A tryptophan lies on a helix of the target, a DUF2218 domain-containing protein from Chloroflexota, in a site rich in lysine and arginine. Facing it is a 92-residue helical minibinder. All structures and binding effects described here are computed, not measured in a laboratory.

Target sequence: METNVLTAEATVATANASKIMKWLCGHFKMKVPAEYNDVSGHVNFPFGVCTMTATDTALLIRVQAPDAESFERVKLVVSDHLERFGRKEALTVVWQN

Starting binder: MSAEELIEAVRSAKTKREASAALRRILEEMRRLLARIKAEGDREDMRDFLRLANFAFDFLRDNPDLPDGDEIMDALVAIMGDKSREIYRALQ

This is the structural model for those sequences.
Amino acid sequence: METNVLTAEATVATANASKIMKWLCGHFKMKVPAEYNDVSGHVNFPFGVCTMTATDTALLIRVQAPDAESFERVKLVVSDHLERFGRKEALTVVWQN
Amino acid sequence: MSAEELIEAVRSAKTKREASAALRRILEEMRRLLARIKAEGDREDMRDFLRLANFAFDFLRDNPDLPDGDEIMDALVAIMGDKSREIYRALQ
């Protein structure tokens, strides 16, 4: 029996995608493994994985987790922090499965 | 200047410019603490480093209109690096 991985994606429109991504990844890097550069980021939480791509117009986000509880947790952690760091622009995260 | 005094200077700032200046002093203290942690490994220095880091992140995140806020956040992220995770784990 194969285990399903739950995934969701979001596209956050912003001209400051790389900056926001680096702030997020830098913050998370305090406590969990994270790697990033100007265009991509990868964060390994105990409950899931978040990957990000920064374009000139958007931050593209993908999260994945092994079960429903972890999935809701990784979505909440990422969206809460992103929306707080993006408050000046009133950024919001809408997840699409 | 102690971590608590540095944090209080930000909290009691009367203007946004004063708050930004106080945050820059937090960054300077964080750099000094890192050098001492590398040389001596003192656990109180580690605790102060994380206290200052967490406070600065939260304050900058919650106050997006601070003068030079983005620049200060960029500097904070640069100070954090891989050492902050080592410090966090050491205190767990």

Each trial alters the template, the best design so far, which changes only when a variant beats it. Substituted residues belong to the binder, and the partners they contact belong to the target.

The first trial is D65H+D70N. Asp65, in a loop, has no steady partner, while Asp70 on helix 4 forms a salt bridge with Lys19 and rests against Trp23. Following these substitutions, the binder is predicted to bind far less tightly. No reliable pose emerges, so the lost charge pair is only a suspect.

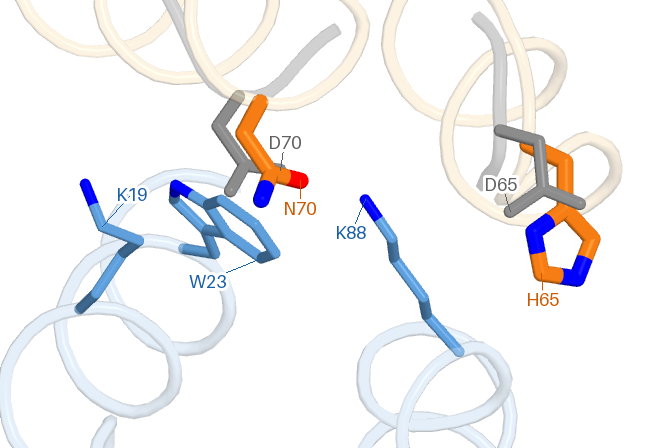
D65H+D70N near target Lys19, Trp23 and Lys88, with old side chains gray, new ones orange and target residues blue. Dashes in these pictures mark polar contacts in a single prediction; the text follows the consensus of the predictions, so the two can differ.

In D62Y+D70Q+R85Q, Asp70 is replaced along with Asp62, which pairs with Arg84 and Arg87, and Arg85, which lies along Met30 through Pro33. The modelled variant badly underperforms the template and cannot be placed with confidence. Removing two acids from a basic site is a plausible cause.

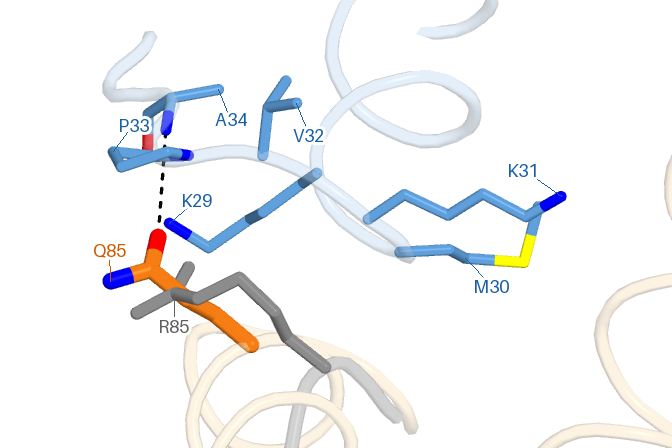
R85Q beside target Lys29 through Ala34.

F57Y+D70N combines the asparagine with a change to Phe57, on helix 3, which touches His27, Met30 and the target's Phe85. All told, predicted binding is weaker. Tyr57 adds a contact with Gly26 and a hydrogen bond to the His27 backbone. Asn70 keeps Trp23 but cedes Lys19 to the binder's Asp74, an exchange that may not repay the lost charge.

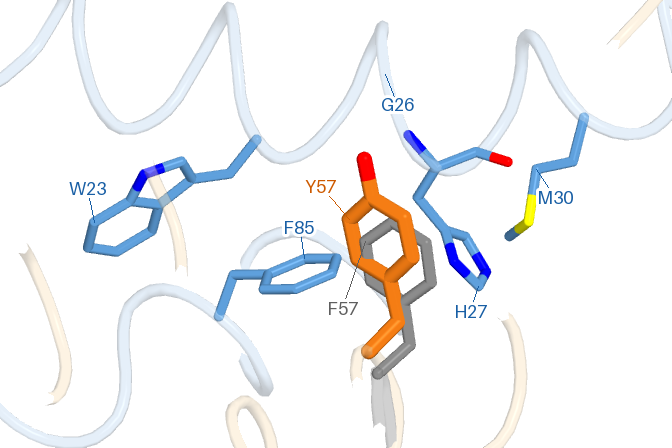
F57Y among target Trp23, Gly26, His27, Met30 and Phe85.

D70E+D82E lengthens two acids, the partners of Lys19 and Lys29 respectively. Compared with the template, it is predicted to reduce affinity. Glu70 keeps its contacts but Glu82 has none that last, suggesting that the Lys29 bridge suits the shorter side chain.

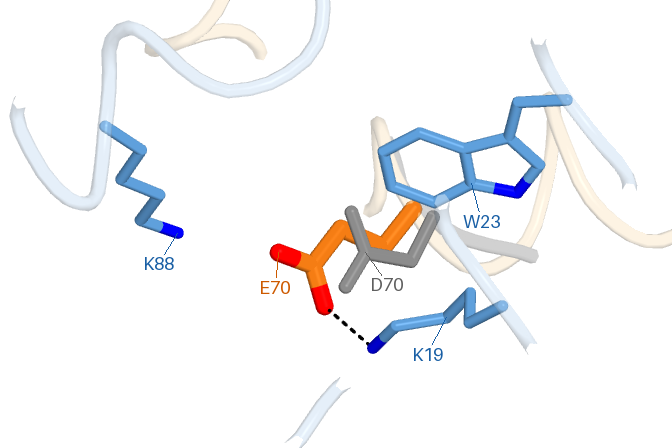
D70E near target Lys19, Trp23 and Lys88.

N54E+D58E+R85F replaces Asn54, which grazes Met30, Asp58, which has no steady partner, and Arg85 on helix 5. Predicted binding improves, and this becomes the template. Glu54 settles against Met30, Glu58 stays free, and the binder's new Phe85 covers Lys31, Val32 and Pro33. The variant is also more negative, which probably suits this basic site, though no single substitution can take the credit.

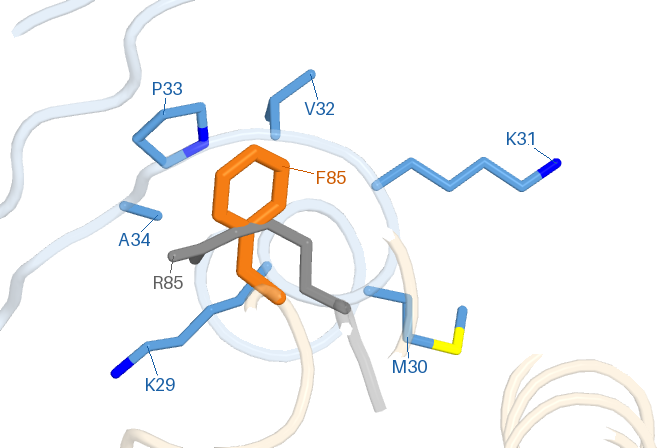
R85F beside target Lys29 through Ala34.

F57L+E58N changes the free Glu58 and Phe57, which now reaches Gly26 as well. With these substitutions, the binder is expected to bind about as tightly as the template, which stays. Leu57 keeps only His27 and the target's Phe85, and Asn58 finds no partner. A smaller hydrophobic group seems tolerable in this combination.

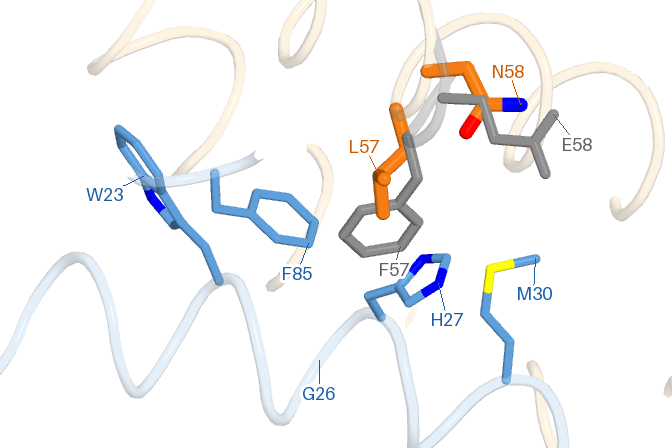
F57L+E58N with target Trp23, Gly26, His27, Met30 and Phe85.

D70E+F85L alters Asp70, now bridging both Lys19 and Lys88, and the ring covering Lys31 through Pro33. In the prediction, the variant performs like the template and is not kept. Glu70 retains Lys19 and Trp23 but not Lys88. Leu85 touches the same residues as the ring, so aromaticity appears unnecessary there.

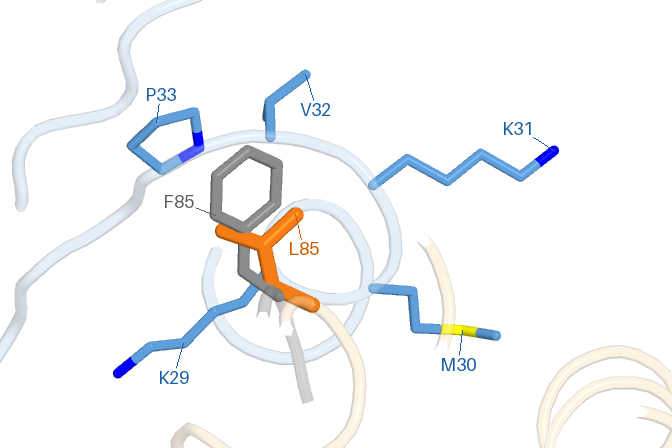
F85L beside target Lys29 through Pro33.

F57L+F85I replaces both rings, one against His27 and its neighbors, the other over Lys31 through Pro33. Overall, the variant is computed to bind more weakly. Leu57 again loses Gly26 and Met30, and Ile85 reaches only Val32. Since Leu57 was tolerated earlier, isoleucine, branched close to the backbone, is the likelier poor fit.

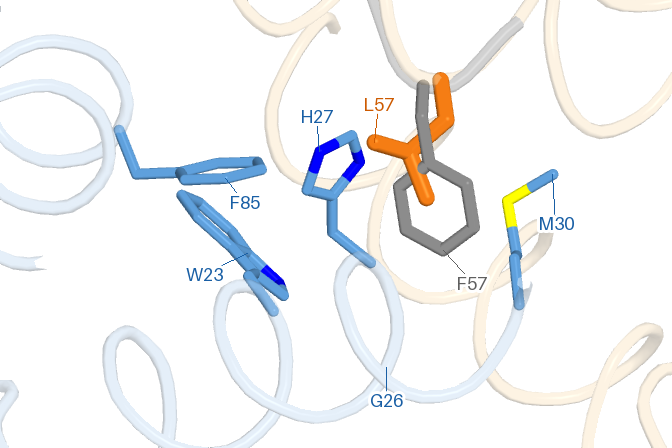
F57L among target Trp23, Gly26, His27, Met30 and Phe85.

E54Q+D70V+M73A changes Glu54 against Met30, Asp70 between its lysines, and Met73, which spans Trp23 and the target's Phe85. This set is predicted to reduce affinity sharply. Gln54 keeps Met30, but Val70 can only lean on Lys19 and Trp23, and Ala73 no longer reaches the phenylalanine. Lost charge and thinner packing probably both count, even though the binder's Asp74 picks up Lys19.

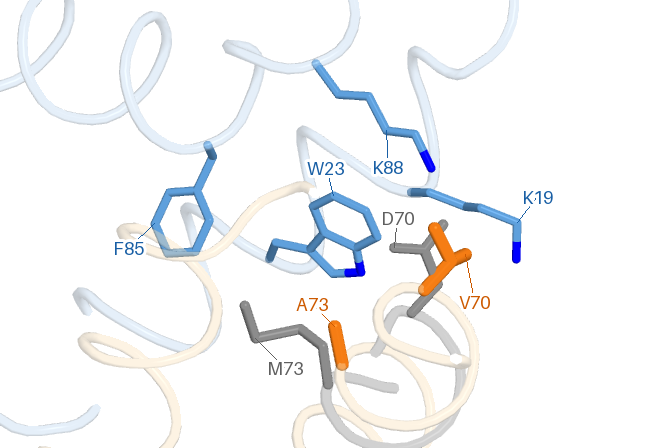
D70V+M73A with target Lys19, Trp23, Phe85 and Lys88.

R61Q+S84G+F85R restores the original arginine over Lys31 through Pro33 and changes two more residues. Arg61 lies against the target's Phe85 and like-charged Arg84, and Ser84 hydrogen-bonds to the Lys29 backbone. Predicted binding holds, leaving the template in place. Gln61 keeps the packing and adds a backbone hydrogen bond to Arg87, Gly84 just brushes Met30, and Arg85 spans Lys29 through Pro33. Relief of repulsion at 61 may offset losses elsewhere.

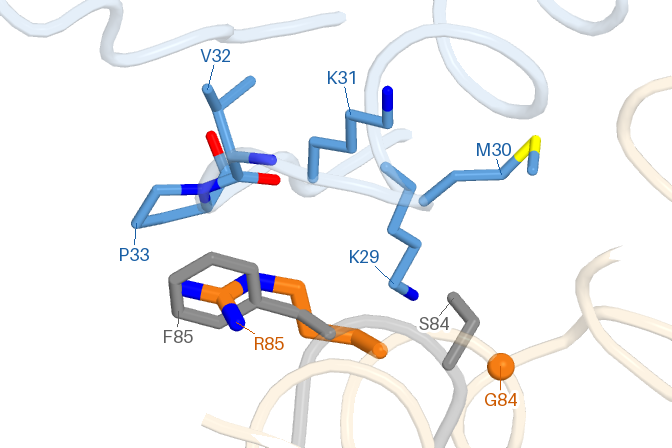
S84G+F85R beside target Lys29 through Pro33.

D74E+S84R+Y88R replaces Asp74, hydrogen-bonded to Trp23, Ser84, and Tyr88, which rests on Met30 and Lys31. After these changes, the binder is expected to bind less tightly. Glu74 merely grazes Lys19, neither arginine finds a steady partner, and the binder's Asp82 loses Lys29. Added positive charge probably sits poorly beside these lysines.

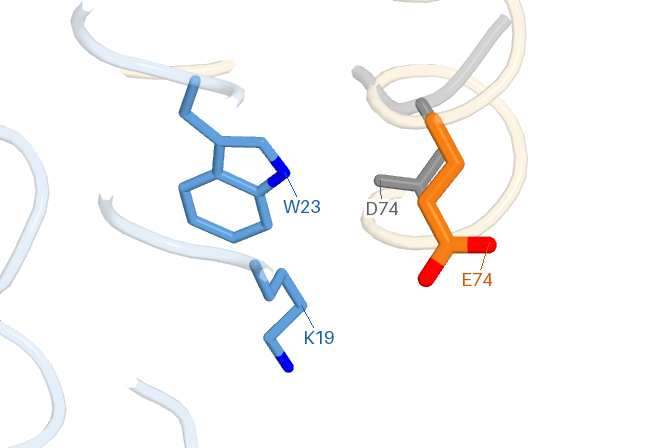
D74E near target Lys19 and Trp23.

E54I+D74F+F85E makes the acids at Met30 and Trp23 hydrophobic and puts an acid over Lys31 through Pro33. The modelled binder falls far short of the template, with no trustworthy pose. Phenylalanine cannot accept the tryptophan's hydrogen bond and glutamate may suit Val32 and Pro33 poorly, but both explanations are guesses.

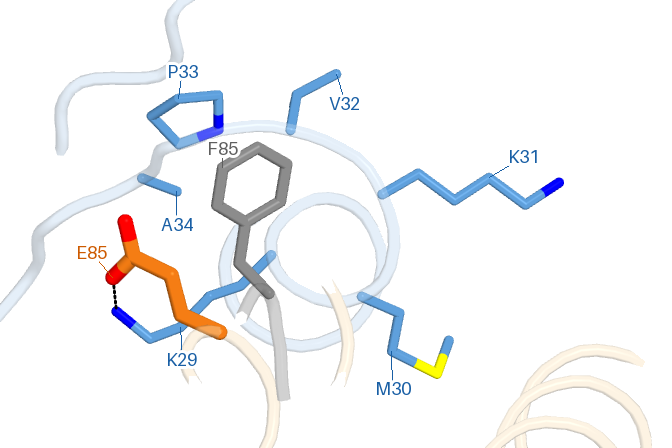
F85E beside target Lys29 through Ala34.

A53F+R61E+Y88F changes Ala53, at the edge of Met30, Arg61 next to Arg84, and Tyr88 on Met30 and Lys31. Taken together, predicted binding is much weaker. Glu61 does pair with Arg84 and Phe53 meets Met30, but Phe88 has no steady contact and the binder's Phe57 loses Gly26 and Met30. The new ring at 53 may crowd its neighbors. A new salt bridge does not guarantee a better design.

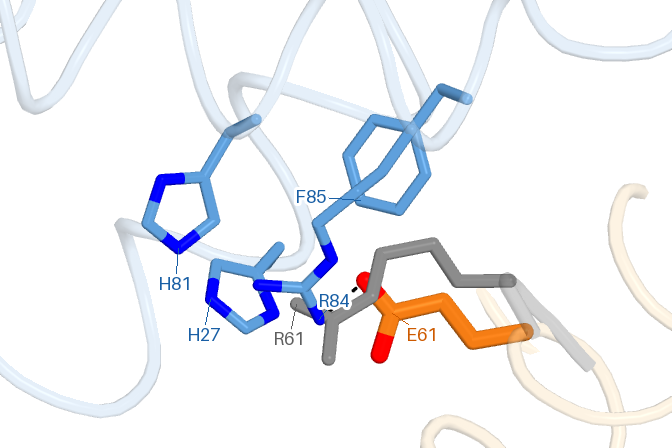
R61E with target His27, His81, Arg84 and Phe85.

R61M+L76V changes the same arginine together with Leu76, which has no steady target contact. Relative to the template, it is predicted to enhance affinity greatly, and it is carried forward. Met61 lies against His81, Arg84 and the target's Phe85, with a backbone hydrogen bond to Arg87, and the binder's Glu58 now pairs with Arg84. Methionine plausibly removes repulsion while supplying hydrophobic surface. Val76 stays off the target, though an internal contribution cannot be excluded.

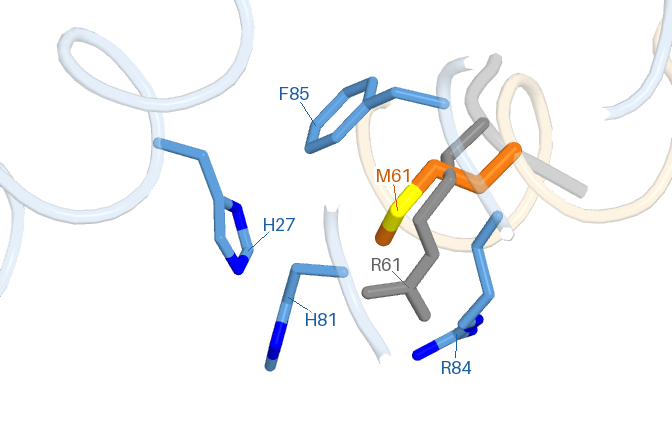
R61M with target His27, His81, Arg84 and Phe85.

M80P+S84G replaces Met80, which touches Met30 from helix 4, and Ser84, bonded to the Lys29 backbone. Computed binding improves, making this the template. Pro80 keeps Met30 and Gly84 only skims it, while several contacts elsewhere disappear. The contacts do not explain the gain.

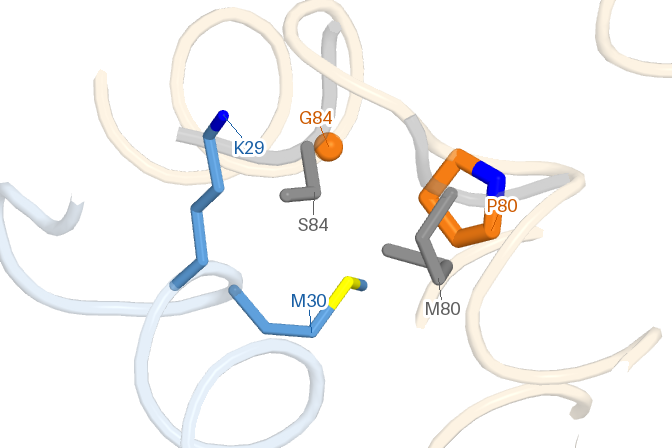
M80P+S84G beside target Lys29 and Met30.

F57L+D62E changes Phe57, now touching His27 and the target's Phe85, and Asp62, which bridges Arg84 and Arg87 and makes a backbone hydrogen bond to the latter. The variant is expected to bind less tightly. Leu57 keeps both partners, but Glu62 retains only Arg84, suggesting that aspartate has the length to engage both arginines.

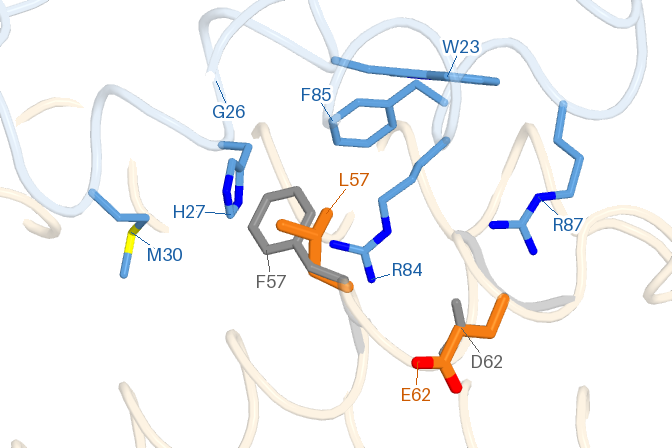
F57L+D62E with target His27, Arg84, Phe85, Arg87 and nearby residues.

E54R+E58D replaces Glu54, now without a steady partner, and Glu58, paired with Arg84. In the prediction, it underperforms the template by a wide margin. Arg54 brings positive charge close to Lys31, and Asp58 loses the bridge. Repulsion and shortened reach probably combine.

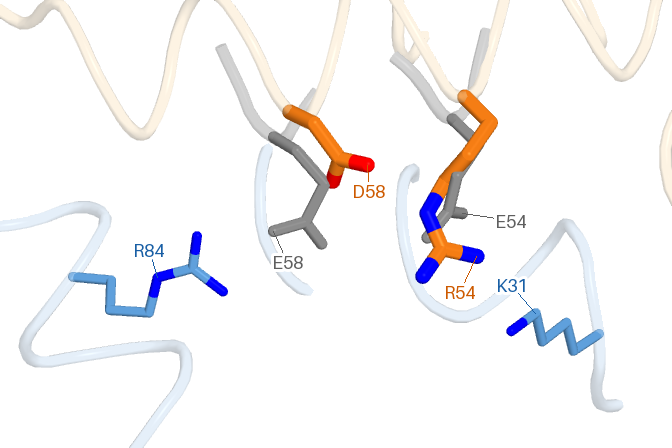
E54R+E58D with target Lys31 and Arg84.

The best design overall carries N54E+D58E+R61M+L76V+M80P+S84G+R85F. It is predicted to bind far better than the starting binder, with a confidently modelled interface.

Final binder: MSAEELIEAVRSAKTKREASAALRRILEEMRRLLARIKAEGDREDMRDFLRLAEFAFEFLMDNPDLPDGDEIMDAVVAIPGDKGFEIYRALQ

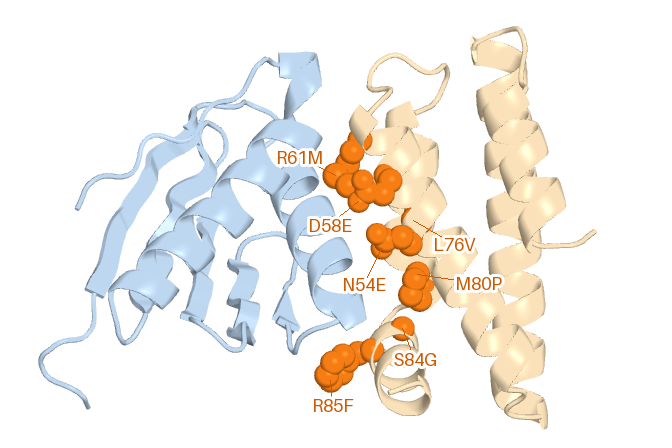
The final complex, with the target pale blue, the binder pale orange and side chains that differ from the start as orange spheres.

Against this target, the predictions favor hydrophobic packing surrounded by acids of suitable length. On the binder, that means Glu58 for the target's Arg84, Asp62 for Arg84 and Arg87, an acid at 70 for Lys19, and Asp82 for Lys29. The target's Trp23 is best served by packing from binder Met73 and Val77 and a hydrogen bond from Asp74. Binder Phe57 and the uncharged Met61 cover the target's Phe85, while Pro80 meets Met30 and Tyr88 meets Lys31. Binder position 85 favors a side chain that spreads across Lys31 through Pro33, as phenylalanine, leucine and arginine all do.

The predictions argue against neutralizing binder position 70, lengthening the aspartates at 62, 74 or 82, shrinking Met73, placing isoleucine at 85, or adding arginines near the target's Lys29 and Lys31. Because every trial combines substitutions, each of these preferences is an inference.